The starting design is a 93-residue minibinder set against a protein-serine/threonine phosphatase from Rhabditida. All structures and binding effects are model predictions, and experiments might show otherwise.

Target sequence: MSRIGVFGQISEITNHLFLSGAGCLKPEKIRQKQIVFIVNATTEEPNSYIQGVEYMKVRIDDHPFARIQDYFDQVADKIKAVKDRGGRTLVHCMAGVSRSASLVMIYLVKHERMTLRQAYHFVRSARPVIRPNVGFWKQMVDYEKRFRGE

Starting design: QSEEILEKIYKFLEAFLQEMFELLMENDDDDEDFEILVEFVNLFQEAENVEEAYEVFKEMFEEVEQNSFSEADIIIAPMFENQIPKIENYLSQ

Backbone model:
Amino acid sequence: MSRIGVFGQISEITNHLFLSGAGCLKPEKIRQKQIVFIVNATTEEPNSYIQGVEYMKVRIDDHPFARIQDYFDQVADKIKAVKDRGGRTLVHCMAGVSRSASLVMIYLVKHERMTLRQAYHFVRSARPVIRPNVGFWKQMVDYEKRFRGE
Amino acid sequence: QSEEILEKIYKFLEAFLQEMFELLMENDDDDEDFEILVEFVNLFQEAENVEEAYEVFKEMFEEVEQNSFSEADIIIAPMFENQIPKIENYLSQ
């Protein structure tokens, strides 16, 4: 599959967690994957409000100065809570490469006991196009350091 | 104008740092190198003009060459080889 085709797909990260860009949010596809919670990690894309799906809007630009770290705990904890009740989550941004990828990686660090390196490799194996911006890399490294007590 | 130049330099330096994070993640080496990259991102974010931003880059490039990121010379430098003369040309104007 070409890299262009990967941009247009919903990537399965785990059996309960998916990652994509904004163009993949067709109700039929969301229903097929039994997604019940969507994190919309954009300022620019309105929520699609698919019936039966709960939404969290994370108003963050894909910019190194944007404070994605302010959303790390709340997004990760909500994904965990949805998982614990047997639900599935989609995290998306515009292209599914930076903002949404970073939030998914931090969930894996916080709740799946991965190092940041492990989380990156895990997500990239499922979605090879991920590329967090440098500010998000810095914020994720700082988060892991605090989480591990360093 | 200086804002456009700063934006171009920042985007170049952002791309360089992004490749460094990705290269570091590809290697089995180490947590100490993340701290160095984090500090360079902090210095970049604090730079108030194009000359300060470029001084941060020069320090970072020297650190990469000397001590932490020998793979960077093989992979990263060719990707950015033409950008250094362009930045210095902008600064000389």

The binder rests on the target through its first two helices. In helix 1, Leu17, Phe21 and Met25 cover a hydrophobic patch that includes target Tyr120, Val134 and Trp137, while glutamates pair with target Arg124 and Arg131. Helix 2 lies along target Lys138, Val141 and Lys145 and reaches the target loop holding Pro64 and Phe65. Each variant is built from, and compared with, the best design so far, called the template.

The first variant combines Leu24→Val and Met25→Leu. Both original residues hydrogen-bond through their backbones to target Arg117, and Met25 also packs against target Leu116, Arg117, Tyr120 and Trp137. Predicted binding is reduced. No reliable pose emerges, although the altered side-chain shapes may fit less well in this template.

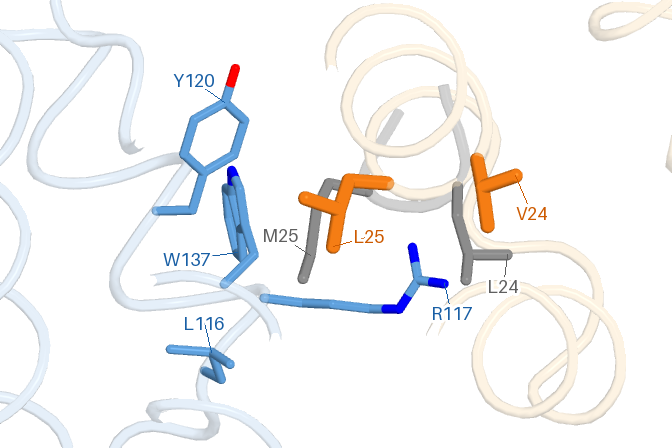
Leu24→Val and Met25→Leu near target Arg117, Tyr120 and Trp137, with old side chains gray, new ones orange and target residues blue. Here and below, any dashes link polar atoms that lie close in one sampled model; the text follows the consensus of the predictions, so the two can differ.

Glu7→Lys and Gln45→Glu alter a residue without steady target contact and a glutamine that hydrogen-bonds to the backbone of target Pro64 and rests against target Phe65. The pair reduces predicted binding and leaves the binder's placement uncertain. Glutamate cannot donate a hydrogen bond as glutamine does, which may contribute.

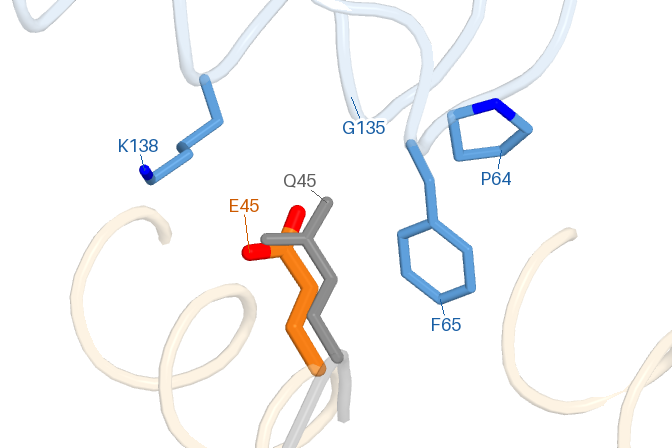
Gln45→Glu beside target Pro64 and Phe65.

Glu14→Arg and Glu35→Lys reverse two charges. Glu14 lies against target Pro64 and Val134, and Glu35 forms a salt bridge with target Lys145. Predicted binding is reduced, with no dependable pose. Added positive charge plausibly suits this arginine- and lysine-rich surface poorly.

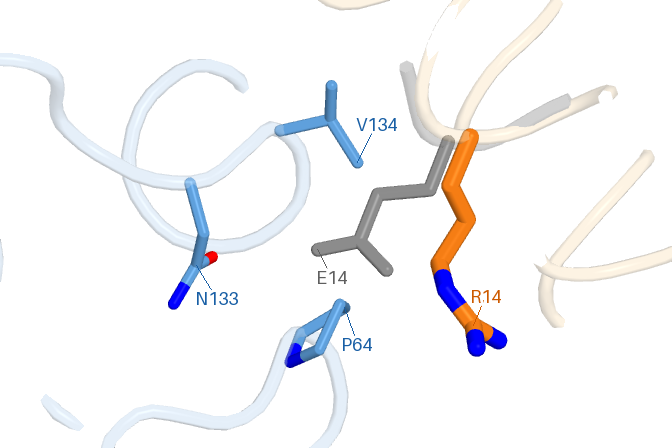
Glu14→Arg near target Pro64, Asn133 and Val134.

Leu17→Asn replaces a leucine packed against target Val134, while Glu35→Lys again replaces the partner of target Lys145. Here predicted binding is greatly reduced. The new contacts are unresolved, but a polar amide on the hydrophobic patch could compound repulsion between the lysines.

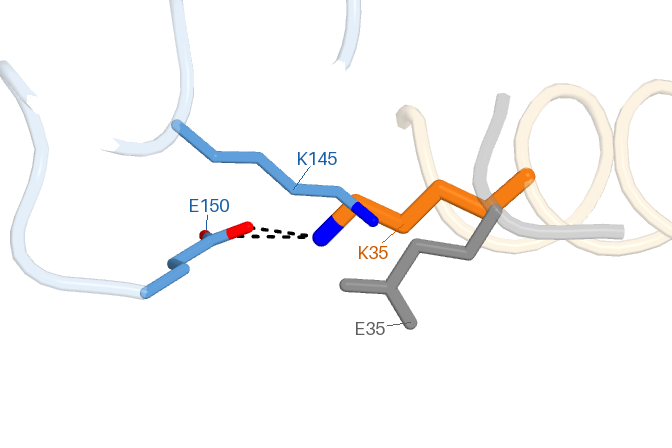
Glu35→Lys with target Lys145 and Glu150.

Phe21→Trp and Val38→Lys affect both interface helices. Phe21 contacts target Val134 and Trp137, and Val38 contacts target Lys138 and Val141. Predicted binding is sharply reduced, and the binder cannot be placed with confidence. The larger ring may crowd the patch, or target Lys138 may repel the new lysine.

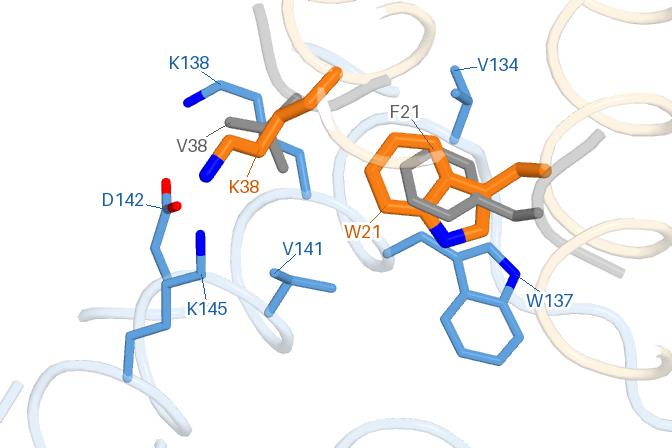
Phe21→Trp and Val38→Lys among target Val134, Trp137, Lys138 and Val141.

Leu17→Val shortens the side chain on target Val134, and Asp30→His alters a loop residue with no steady contact. Together they greatly reduce predicted binding. Without a reliable pose, lost hydrophobic reach and lost negative charge both remain possible causes.

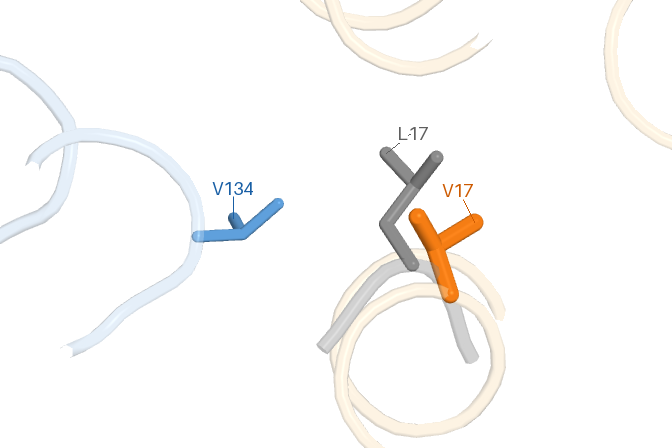
Leu17→Val beside target Val134.

The next variant carries Gln18→Ser, Met25→Leu and Glu26→Asp. Gln18 hydrogen-bonds to the backbone of target Arg131 and Pro132, Met25 sits against target Tyr120 and Trp137, and Glu26 pairs with target Arg124. Predicted binding is strongly reduced, and the pose is uncertain. Serine may be too short to reach the target backbone, though its effect is not isolated.

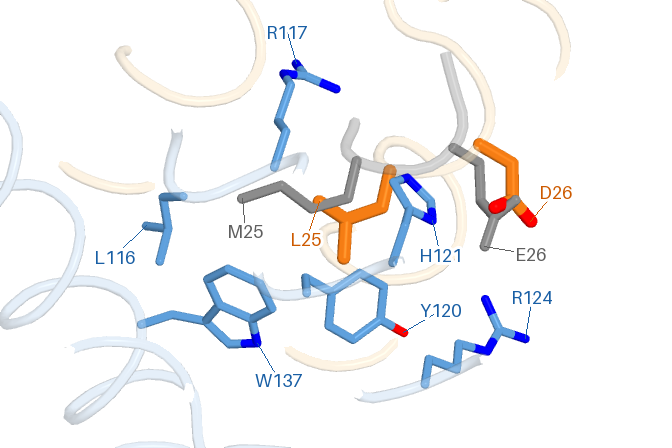
Met25→Leu and Glu26→Asp near target Tyr120, Arg124 and Trp137.

Leu17→Tyr and Met25→Gln change the residues covering target Val134 and the target Tyr120–Trp137 pair, respectively. The result is greatly reduced predicted binding, without a trustworthy pose. A bulky phenol and a polar amide probably match these hydrophobic surfaces less well.

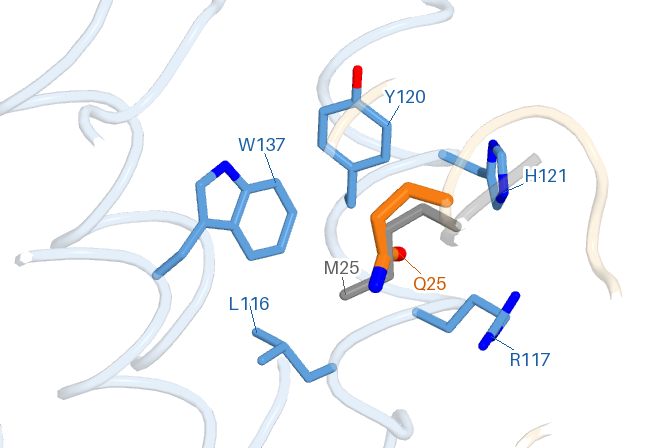
Met25→Gln near target Arg117, Tyr120 and Trp137.

Glu22→Pro and Glu35→Met replace salt-bridge partners of target Arg131 and Lys145. Predicted binding is reduced by a wide margin. No placement is reliable, but both charges are gone, and proline, which lacks a backbone amide hydrogen, may also distort helix 1.

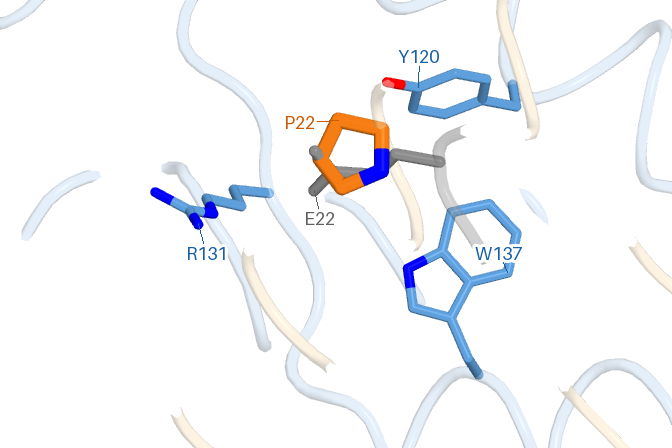
Glu22→Pro with target Tyr120, Arg131 and Trp137.

Leu17→Ala, Glu22→Thr and Glu35→Thr alter residues contacting target Val134, Arg131 and Lys145, respectively. This combination greatly reduces predicted binding and gives no clear pose. Less hydrophobic coverage, lost salt bridges and threonine's low helix preference could all contribute.

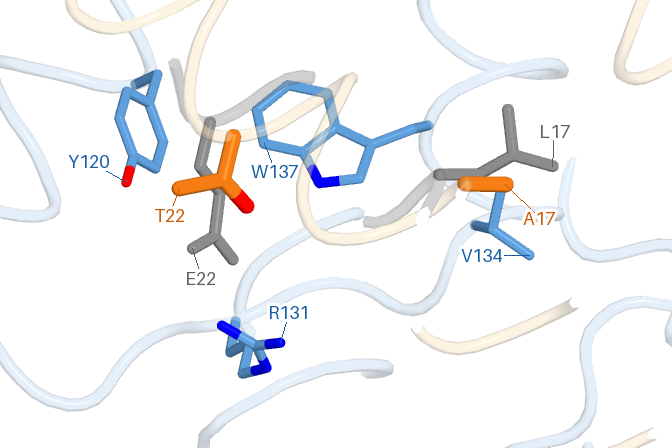
Leu17→Ala and Glu22→Thr near target Arg131, Val134 and Trp137.

Ile5→Ala in helix 1 and Phe44→Tyr in helix 2 change residues that make no steady target contact. Predicted binding is improved, and this variant becomes the template. Neither new residue makes steady contact either, so the contacts do not explain the gain.

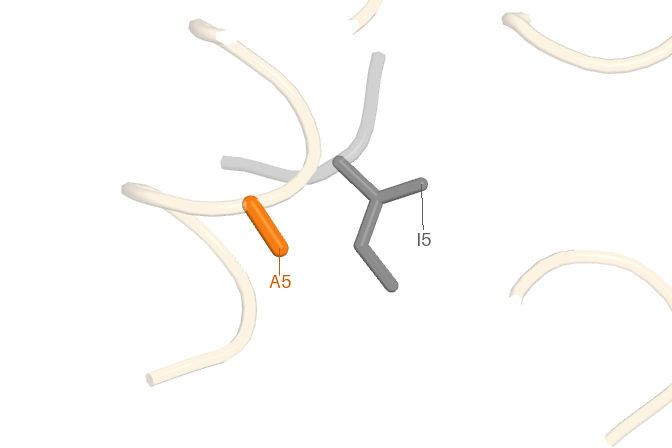
Ile5→Ala, with no target residue close enough to be drawn.

Leu24→Val and Phe34→Leu both border target Arg117, which hydrogen-bonds to the Leu24 backbone and packs against Phe34. The pair improves predicted binding and is carried forward. Val24 keeps the backbone bond, while Leu34 only grazes target Arg117 and Val141. Elsewhere, Gln18 gains packing against target Val134 and loses its bond to the backbone of target Arg131. Smaller side chains may accommodate target Arg117 better in this template, but neither change can be credited alone.

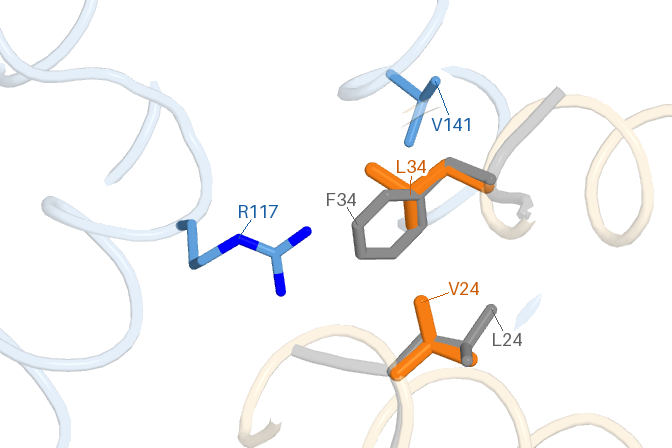
Leu24→Val and Phe34→Leu near target Arg117 and Val141.

Glu19→Met, Met25→Asn and Glu35→Gln come next. In the template, Glu19 pairs with target Arg131, Met25 packs against target Leu116, Arg117, Tyr120 and Trp137, and Glu35 only brushes target Lys145. Predicted binding is greatly reduced. Met19 has no steady contact, Asn25 keeps packing only against the two aromatic residues, and Gln35 skims target Val141 and Lys145. The Val24 and Asn27 backbones lose their bonds to target Arg117. These losses appear to outweigh new packing of Glu14 on target Pro64 and Tyr44 on target Phe65.

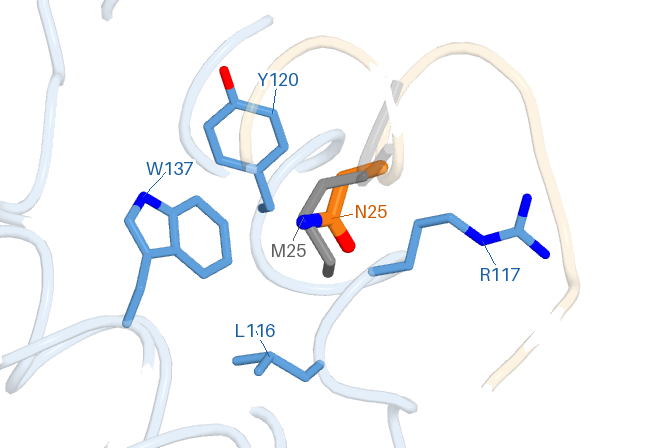
Met25→Asn among target Leu116, Arg117, Tyr120 and Trp137.

Another variant combines Met25→Leu, Glu26→Asp and Glu51→Gln. Met25 occupies the same hydrophobic site, Glu26 contacts target His121 and pairs with target Arg124, and Glu51 in helix 3 has no steady contact. Predicted binding is improved, so all three enter the template. Leu25 packs against target Arg117, Tyr120 and Trp137 and keeps backbone bonds to target Arg117 and His121. Asp26 retains the salt bridge, and Gln51 makes no steady contact. Gln18 trades its packing on target Val134 for hydrogen bonds to the backbone and side chain of target Arg131, which may help. Leu25 and Asp26 fared poorly earlier alongside Ser18, as did Leu25 with Val24 in the starting design, so their value seems to depend on the surrounding sequence.

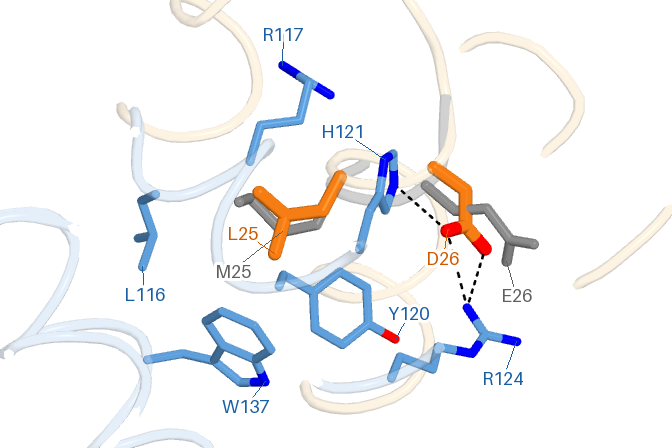
Met25→Leu and Glu26→Asp with target Arg117, Tyr120, Arg124 and Trp137.

Val24→Ala, Asp30→Asn and Glu35→Gln alter a residue whose backbone bonds to target Arg117, a loop residue that brushes the same arginine, and the salt-bridge partner of target Lys145. Predicted binding is essentially unchanged, and the template stays. All three new residues make only glancing contacts, while Glu22 gains packing against target Trp137. That gain may offset the losses, or the lost interactions may matter little.

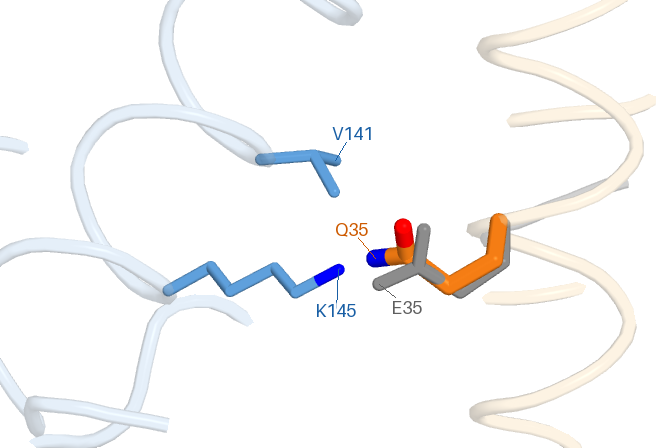
Glu35→Gln beside target Val141 and Lys145.

Phe12→Ala and Glu19→Thr replace a residue without steady target contact and a salt-bridge partner of target Arg131. With these changes predicted binding is reduced, and neither is kept. Ala12 has no steady contact, and Thr19 scarcely reaches the arginine. The lost salt bridge is a likely cause, although removing the phenyl ring could also loosen the binder's own fold.

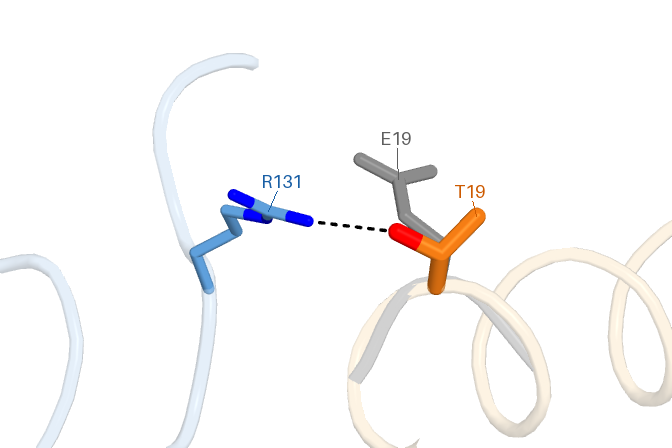
Glu19→Thr beside target Arg131.

The best design carries Ile5→Ala, Leu24→Val, Met25→Leu, Glu26→Asp, Phe34→Leu, Phe44→Tyr and Glu51→Gln. Its predicted binding is greatly improved over the start, and its interface is modelled with confidence.

Final design: QSEEALEKIYKFLEAFLQEMFELVLDNDDDDEDLEILVEFVNLYQEAENVQEAYEVFKEMFEEVEQNSFSEADIIIAPMFENQIPKIENYLSQ

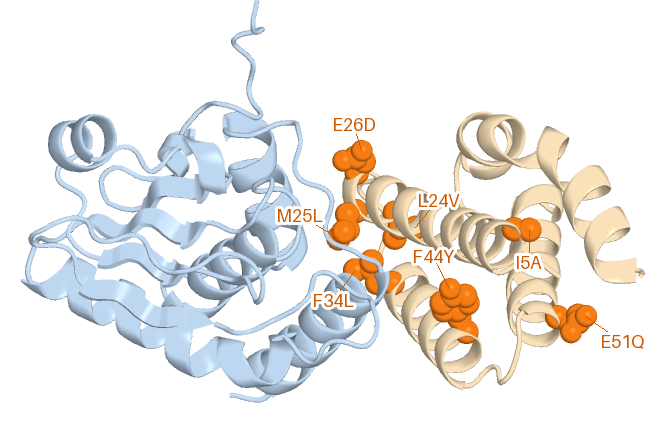
The final complex, with the target pale blue, the binder pale orange and side chains that differ from the start as orange spheres.

Against this target, the predictions favor a hydrophobic helix face bordered by acidic residues, although no change was tested alone. Leu17 covers target Val134, Phe21 meets target Trp137, and leucine or methionine at binder position 25, depending on context, covers target Tyr120 and Trp137. Glu19 and Glu22 pair with target Arg131, and either acidic side chain at position 26 pairs with target Arg124. Gln18 and Gln45 supply amides that reach the target backbone, Val38 packs against target Lys138 and Val141, and the binder backbone at positions 24, 25 and 27 holds target Arg117. Position 35 can tolerate glutamine in place of glutamate. The predictions argue against variants that put polar residues at 25, small or polar residues at 17, proline within helix 1, or positive charge at 14, 35 or 38, and against those that remove the acids facing target Arg131.